# Designing an antibody Fv against a phospholipid transfer protein

The target was the phosphatidylglycerol/phosphatidylinositol transfer protein of Anaeramoeba flamelloides, possibly a single domain of it.

Target sequence: MLKLLIVLLLVSTIYCKSWELCSSSEKDILTVKTVSIVPEPIQKGKNVTITFDGTLSEAIKDPANIHLEVYMSGIKIFTKDMDMCTAQNDVPCPISAGEHKLSQSFEVPAFVPTGEFTGKIVATNYDKKEVICIKFDEKIQG

Starting Fv, numbered sequentially along each chain: VH: EVQLVESGGGLVQPGGSLRLSCAASGFTISDYRISWVRQAPGKGLEWVASIRPDRGITDYADSVKGRFTISADTSKNTAYLQMNSLRAEDTAVYYCARSEVHRHFLDLWGQGTLVTVSS VL: DIQMTQSPSSLSASVGDRVTITCRASQDIYGVLAWYQQKPGKAPKLLIYSASNLQSGVPSRFSGSGSGTDFTLTISSLQPEDFATYYCQQVFDLPYTFGQGTKVEIK

The predicted pose of the binder on its target:
């Protein structure tokens, strides 16, 4: 608990954020207040958890998708689609409109090299409306 | 015109220190990644260190980790390599080079500066 | 560390010859590879990025191919200005290692 708080304080005072909303995000169902990525730096062969704190303008309903693309030096090295409604910890669909703190865990493949990656995460609702789209620039350690 | 110019090379004794400079013109270093690559006399190329100035992210070869420090001063559009605890095997021409932030291909190189570590 | 092994270490060729240089990675690098040319006393110059993409300003007689672990640089018709040392570099995994180089000499 205390170590996590210290890390969050150091990140907020030292580094620019490692993510940004996509240009398509003005009409997104999720209006994000904060995004957290744990752990930082990301560890290969282990899970990373991304938490979105924000407001949904509409309910999220099954089937909903999370699409991940990861690039190294402009080359797509990994892509994955996951069911948003079954991949989550304790938030079953439908997820009502309103304020939420939504978490998604990703297993980082062991083959991913140490270094900096770019990527994109796009979540879409049952009707293909965009829930959120973020681009990221993250370092992975082994 | 777009260029990188290294300076600060010279003769230094083992255990000594030296600071190399890499001055950029025609582009802003905070939009790119700057790397140092060295070449010992008659030998091949060895990547030494890289910095992404916009985020302060640095990486080092194991052979220099703990002895060398890469840094950038964006107000001077210049990257630096602080070399401490120098050894004879650090004798090389040191090149600075640029890559796009998300691609590590070195598309612009300086002409290099010679560092000689000898008694 | 990923080892990059070039073959041959040197070669002799005549103007007009087709020259092929190979580079083998010790593991899959997903095509995240560059080729550089270095003339004596000069800095290296980027020729090919992402295994097969020709850098702007590089003559079309240069080409790159390969994926996985095996990569090739080809000069379709060697010119006098092409006598140099050629290096491959992987930039997939830290540390970003170079091959040992291939010296192309006039016959």
């Amino acid at each position: 608990m205390l170590k996590l708080l210290i890390v969050l304080l150091l990140v907020s005072t030292i580094y620019c954020k490692s993510w940004e909303l996509c240009s398509s995000s003005e009409k997104d169902i999720l209006t994000v207040k904060t995004v957290s990525i744990v752990p930082e730096p990301i560890q290969k062969g282990k899970n990373v958890t991304i938490t979105f704190d924000g407001t949904l303008s509409e309910a999220i309903k099954d089937p909903a998708n999370i699409h991940l693309e990861v690039y190294m030096s402009g080359i797509k090295i990994f892509t994955k689609d996951m069911d948003m409604c079954t991949a989550q910890n304790d938030v079953p669909c439908p997820i009502s409109a309103g304020e939420h703190k939504l978490s998604q865990s990703f297993e980082v493949p062991a083959f991913v090299p140490t270094g900096e990656f770019t990527g994109k995460i796009v979540a879409t609702n049952y009707d293909k409306k965009e829930v959120i789209c973020i681009k990221f620039d993250e370092k992975i350690q082994g | 015109e777009v260029q990188l110019v290294e300076s600060g090379g010279g003769l230094v004794q083992p255990g000594g220190s030296l600071r190399l400079s890499c001055a950029a013109s025609g582009f802003t270093i905070s939009d790119y990644r700057i790397s140092w690559v060295r070449q010992a006399p008659g030998k091949g190329l060895e990547w030494v260190a890289s910095i992404r100035p916009d985020r302060g992210i640095t990486d080092y070869a194991d052979s220099v980790k703990g002895r060398f420090t890469i840094s950038a001063d964006t107000s001077k559009n210049t990257a630096y390599l602080q070399m401490n605890s120098l050894r004879a095997e650090d004798t090389a021409v040191y090149y600075c080079a640029r890559s796009e932030v998300h691609r590590h291909f070195l598309d612009l190189w300086g002409q290099g500066t010679l560092v000689t570590v000898s008694s | 560390d990923i080892q990059m092994t070039q073959s041959p270490s040197s070669l002799s060729a005549s103007v007009g010859d087709r020259v092929t240089i190979t580079c083998r990675a010790s593991q899959d690098i997903y095509g995240v590879l560059a080729w550089y040319q270095q003339k004596p006393g000069k800095a290296p110059k980027l020729l090919i990025y992402s295994a097969s993409n020709l850098q702007s300003g590089v003559p079309s007689r240069f080409s790159g191919s390969g994926s996985g672990t095996d990569f090739t640089l080809t000069i379709s018709s060697l010119q006098p200005e092409d006598f140099a040392t050629y290096y491959c570099q992987q930039v997939f995994d830290l540390p970003y290692t170079f091959g040992q180089g291939t010296k192309v000499e006039i016959k």

All structures and binding outcomes described here were computed, not measured.

## Round 1: heavy-chain D59E and light-chain Y30G

Heavy-chain D59E lengthened an acid in CDR-H2, and light-chain Y30G removed a ring from CDR-L1. The starting design had no reliable pose, so neither old residue had known contacts. Predicted binding was weaker. The variant could not be placed reliably either, leaving the cause unclear, and the starting design remained the parent.

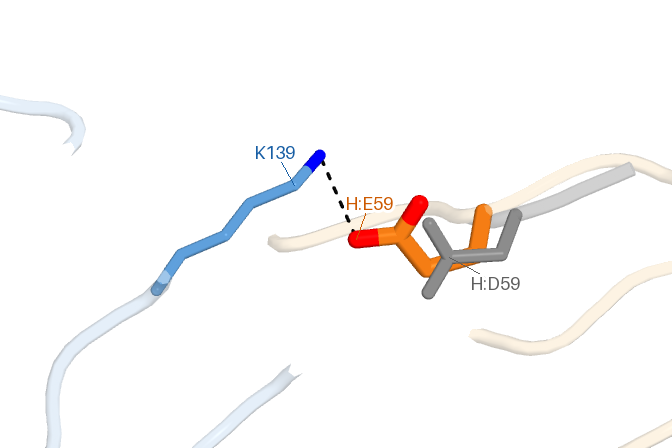
Heavy-chain D59E near target K139, with the old side chain gray, the new one orange and target residues blue. Here and below, any dashes link polar atoms that lie close in one sampled model; only those that persist from model to model count as bonds in the text.

## Round 2: heavy-chain I57D

Heavy-chain I57D put an acid in place of a hydrophobic CDR-H2 residue whose contacts were still unknown. Predicted binding was essentially unchanged. With the pose still uncertain, this said little about the position, and I57 stayed.

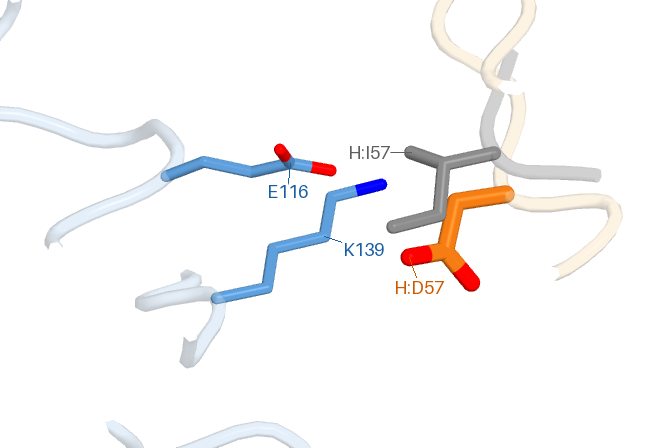
Heavy-chain I57D with target E116 and K139.

## Round 3: light-chain Y30F and S50G

Light-chain Y30F removed a hydroxyl, and S50G removed a small CDR-L2 side chain. Neither old residue had assignable contacts. Predicted binding improved, and this became the parent. A credible pose emerged, with F30 against target I77 and F111, and G50 grazing target I75. Shedding hydroxyls may have suited this hydrophobic surface, although neither replacement was tested alone.

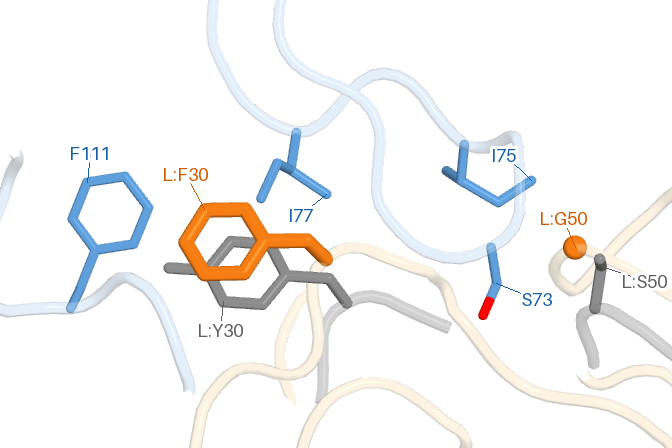
Light-chain Y30F and S50G with target S73, I75, I77 and F111.

## Round 4: heavy-chain F105Y

Heavy-chain F105Y added a hydroxyl to a CDR-H3 ring that rested on target S73 and I75. The replacement was predicted to be harmful and was dropped. The pose became uncertain again. Burying a hydroxyl costs its hydrogen bonds to water, which may have gone uncompensated beside I75.

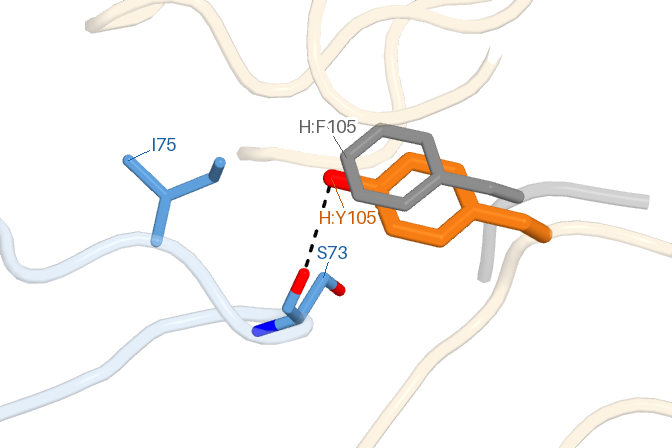
Heavy-chain F105Y with target S73 and I75.

## Round 5: heavy-chain S30Y

Heavy-chain S30Y enlarged a CDR-H1 residue that had no consistent contact with the target. Predicted binding stayed about level. The tyrosine found no lasting partner either, which probably explained the indifference, and the parent kept serine.

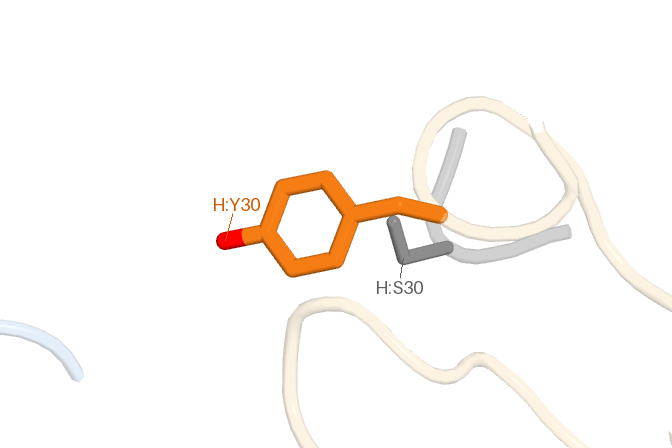
Heavy-chain S30Y, with no target residue close enough to draw.

## Round 6: heavy-chain H104Q and light-chain D93S

Heavy-chain H104Q replaced a hydrogen-bond partner of target S73. Light-chain D93S neutralized a CDR-L3 residue that lay against target P113 and hydrogen-bonded to the T114 backbone.

The variant was a better predicted binder and became the parent. Q104 only brushed S73, while S93 preserved the aspartate's contacts. Neighboring light-chain L94 gained a backbone-to-backbone hydrogen bond with target T114 and packing on G115. A small neutral residue may have let the loops settle together, though the pairing left the credit uncertain.

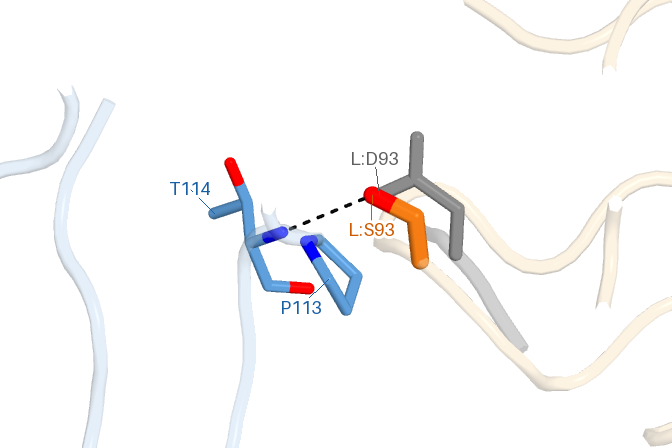
Light-chain D93S with target P113 and T114.

## Round 7: heavy-chain R33P and D59N, light-chain L94Y

Heavy-chain R33P replaced an arginine salt-bridged to target E116. Heavy-chain D59N neutralized an acid that paired with target K139 but also sat near the like-charged E116. Light-chain L94Y enlarged the residue lying along target T114 and G115.

Predicted binding was far weaker, and all were discarded. P33 lost touch with the target, N59 hydrogen-bonded to E116 and K139, and Y94 kept its backbone bond while reaching E116. Packing on target M72 and I75 also diminished. The new hydrogen bonds probably could not make up for the lost salt bridges, and proline may have distorted CDR-H1.

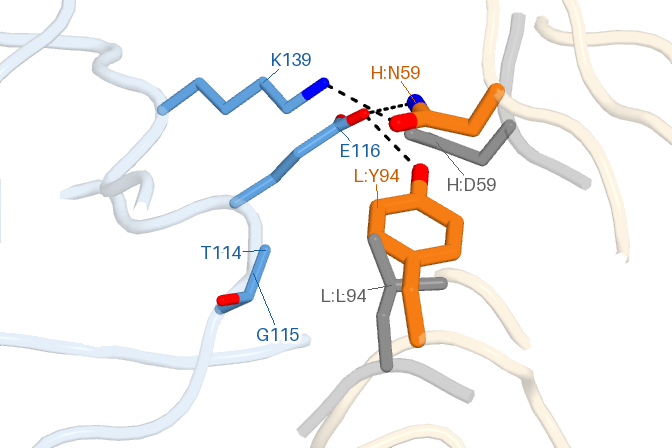
Light-chain L94Y and heavy-chain D59N with target T114, G115, E116 and K139.

## Round 8: heavy-chain D59E and light-chain F30S

Heavy-chain D59E lengthened the acid paired with target K139, and light-chain F30S shrank the residue resting on target I77. Predicted binding was reduced, so the parent stood. E59 kept the salt bridge and S30 still touched I77, but light-chain F92 lost its packing on target M72. Thinner hydrophobic coverage was a plausible cause. However, as in round 1, loss of this ring came together with D59E, so their effects could not be separated.

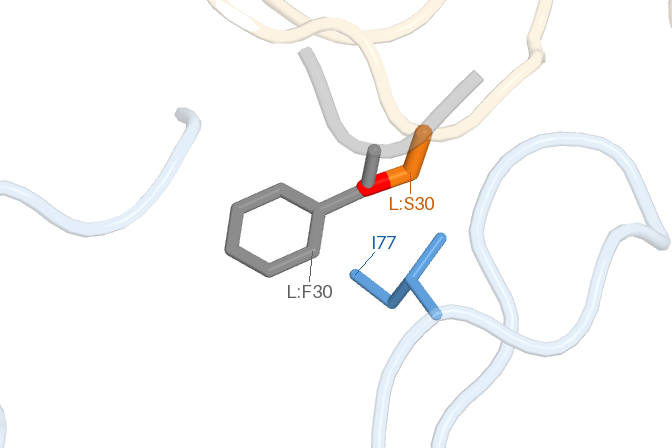
Light-chain F30S with target I77.

## Round 9: heavy-chain H102R and Q104T

Heavy-chain H102R replaced a histidine that packed against target T118 and D137 and shared a backbone hydrogen bond with G74. Q104T altered a residue just skimming target S73. Together they gave a poorer predicted binder and were not kept. T104 hydrogen-bonded to S73, and R102 retained the G74 and T118 contacts but lost D137. Despite its complementary charge, arginine may have fitted less well than the compact ring, or the branched threonine may have strained the loop.

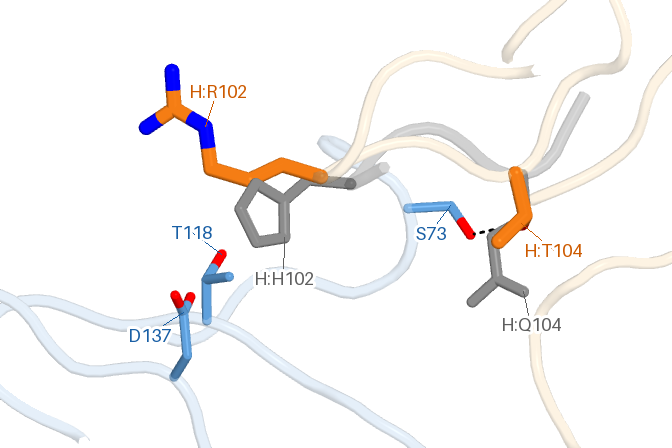
Heavy-chain H102R and Q104T with target S73, T118 and D137.

## Round 10: heavy-chain D54S

Heavy-chain D54S removed a CDR-H2 charge that had no persistent target contact. This was predicted to be helpful and was carried forward. S54 made no steady contact either; elsewhere, heavy-chain Q104 gained a backbone hydrogen bond to target S73, and heavy-chain F105 slipped off I75. The likely benefit was reduced repulsion, since charges act at a distance and D54 had approached target D137 in the round 7 model.

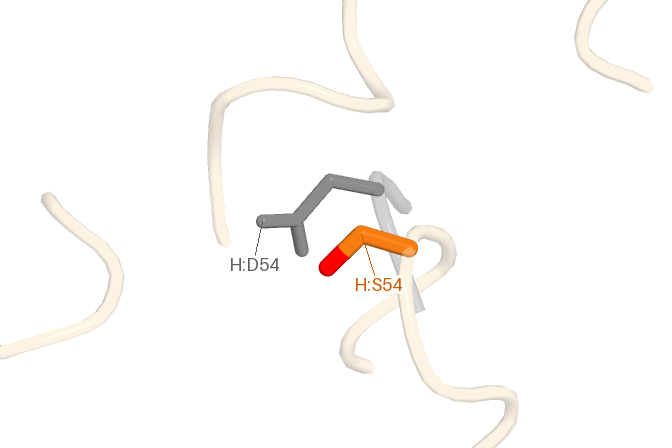
Heavy-chain D54S, with no target residue within drawing range.

## Round 11: heavy-chain R52K and Q104E

Heavy-chain R52K swapped the base that bridged target E116 and D137. Q104E put a charge on the residue whose backbone bonded to target S73. Predicted binding fell sharply, and the parent was retained. The new residues kept those interactions, so the contacts did not explain the loss. Lysine may have spanned the acids less well than arginine's broad guanidinium group, or glutamate may have been unwelcome near an acidic surface.

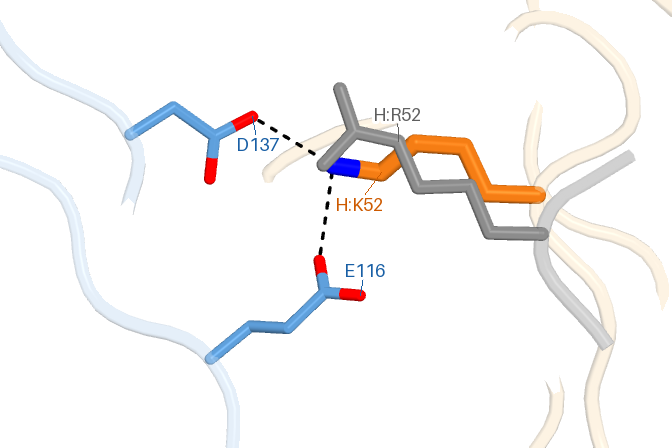
Heavy-chain R52K with target E116 and D137.

## Round 12: heavy-chain I57P, light-chain L94Y and Y96D

Heavy-chain I57P replaced a residue packed against target E116. Light-chain L94Y again changed the partner of target T114 and G115, and Y96D replaced a ring lightly touching G115.

The result was a much poorer predicted binder and was set aside. Y94 hydrogen-bonded to E116, but P57 and D96 made no steady contact, and heavy-chain D59 lost its salt bridge to target K139. Proline may have reshaped CDR-H2, and the added acid may have been unfavorable; no single replacement could be blamed.

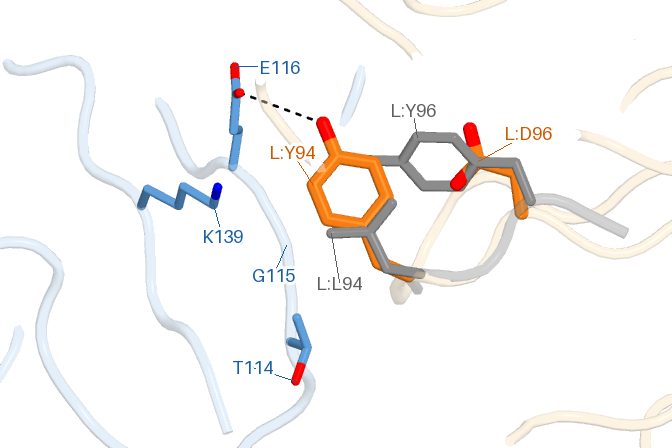
Light-chain L94Y and Y96D with target T114, G115, E116 and K139.

## Round 13: heavy-chain Q104H

Heavy-chain Q104H restored the original histidine where the backbone bonded to target S73. The reversal was predicted to be harmless but no real gain, so glutamine stayed. H104 made the same bond, which needs no particular side chain. This hinted that light-chain D93S had driven the round 6 improvement, although the parent had changed since.

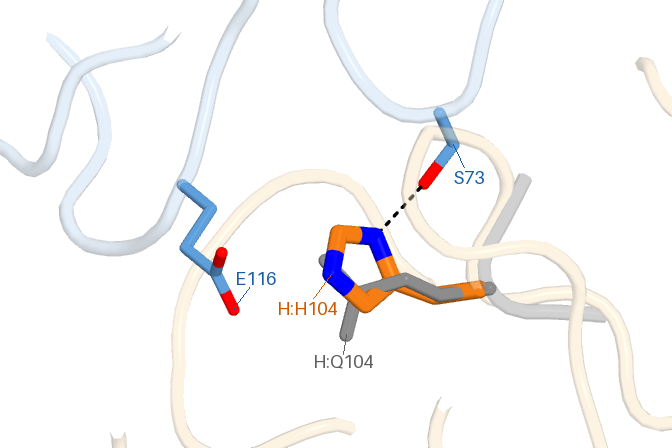
Heavy-chain Q104H with target S73 and E116.

## Round 14: light-chain G31I and F92M

Light-chain G31I added bulk where glycine grazed target I75, and F92M replaced a ring nestled against target M72, I77 and P113. Weaker binding was predicted, and neither was kept. I31 packed on I75 and M92 kept the ring's partners, but light-chain F30 shifted from I77 to I75, and heavy-chain Q104 lost its bond to target S73. Isoleucine may have crowded its neighbors, or flexible methionine may have been a poorer anchor.

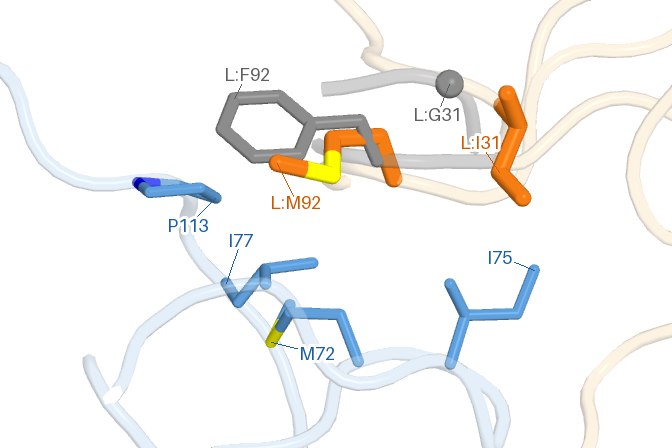
Light-chain F92M and G31I with target M72, I75, I77 and P113.

## Round 15: heavy-chain S30Y and I57F, light-chain G31A

Heavy-chain S30Y revisited a position without steady contacts, and I57F enlarged the residue against target E116. Light-chain G31A added a methyl group beside target I75.

Predicted binding was stronger, making this the parent. Y30 hydrogen-bonded to the target I14 backbone, F57 covered E116 and K139, and A31 packed on I75. Heavy-chain S54 gained a backbone bond with target C16, and heavy-chain R55 reached S18 and formed a salt bridge with E40, while heavy-chain H102 lost its bond to G74. The broader interface probably helped. S30Y alone had been neutral in an earlier parent, so it may have depended on other changes or contributed little.

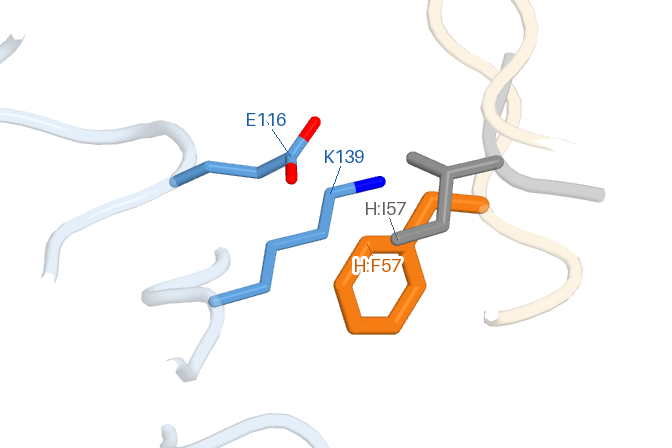
Heavy-chain I57F with target E116 and K139.

## Round 16: heavy-chain R55H and D59G

Heavy-chain R55H replaced an arginine that formed salt bridges with target E40, D137 and E138 and lay against C16 and S18. D59G removed the acid paired with target K139. Predicted binding was greatly reduced, and both were rejected. H55 merely rested on D137, and G59 made no stable contact. Histidine is shorter and mostly uncharged, so the loss of salt bridges at both positions was the likely cause.

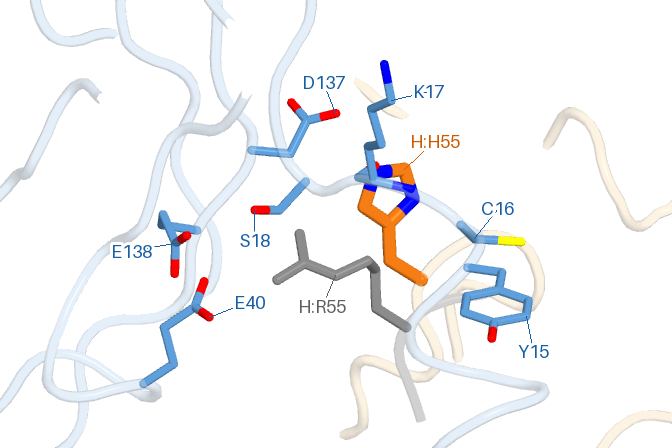
Heavy-chain R55H with target Y15, C16, K17, S18, E40, D137 and E138.

## The final design

The best design came from round 15. It carried heavy-chain S30Y, D54S, I57F and H104Q, and light-chain Y30F, G31A, S50G and D93S. It had a confidently modelled interface and far stronger predicted binding than the start.

Final sequence: VH: EVQLVESGGGLVQPGGSLRLSCAASGFTIYDYRISWVRQAPGKGLEWVASIRPSRGFTDYADSVKGRFTISADTSKNTAYLQMNSLRAEDTAVYYCARSEVHRQFLDLWGQGTLVTVSS VL: DIQMTQSPSSLSASVGDRVTITCRASQDIFAVLAWYQQKPGKAPKLLIYGASNLQSGVPSRFSGSGSGTDFTLTISSLQPEDFATYYCQQVFSLPYTFGQGTKVEIK

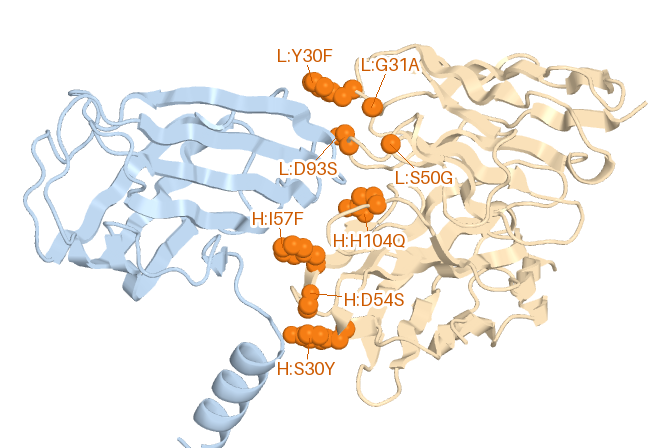
The final complex, with the target pale blue, the binder pale orange and side chains that differ from the start as orange spheres.

## What the predictions favored for this target

At the target's acidic patch of E40, E116, D137 and E138, the predictions favored arginines at heavy-chain 33, 52 and 55, with neutral serine at 54. Heavy-chain D59 supplied the acid for target K139, while F57 covered E116 and K139, and H102 fitted against T118 and D137.

Around target M72, I75 and I77, they favored nonpolar side chains: phenylalanines at light-chain 30 and 92, with the smaller A31 and V32. Beside target S73, heavy-chain 105 did better as phenylalanine than tyrosine, and 104 accepted glutamine or histidine. Along target P113 to G115, light-chain S93 and L94 provided packing and hydrogen bonds to the backbone.

The predictions argued against a hydroxyl on heavy-chain F105 and an acid at heavy-chain 54. Less certainly, because the replacements came in groups, they disfavored replacing the arginines or heavy-chain D59, placing proline at heavy-chain 33 or 57, adding acids at heavy-chain 104 or light-chain 96, losing the rings at light-chain 30 or 92, and putting large side chains at light-chain 31 or 94.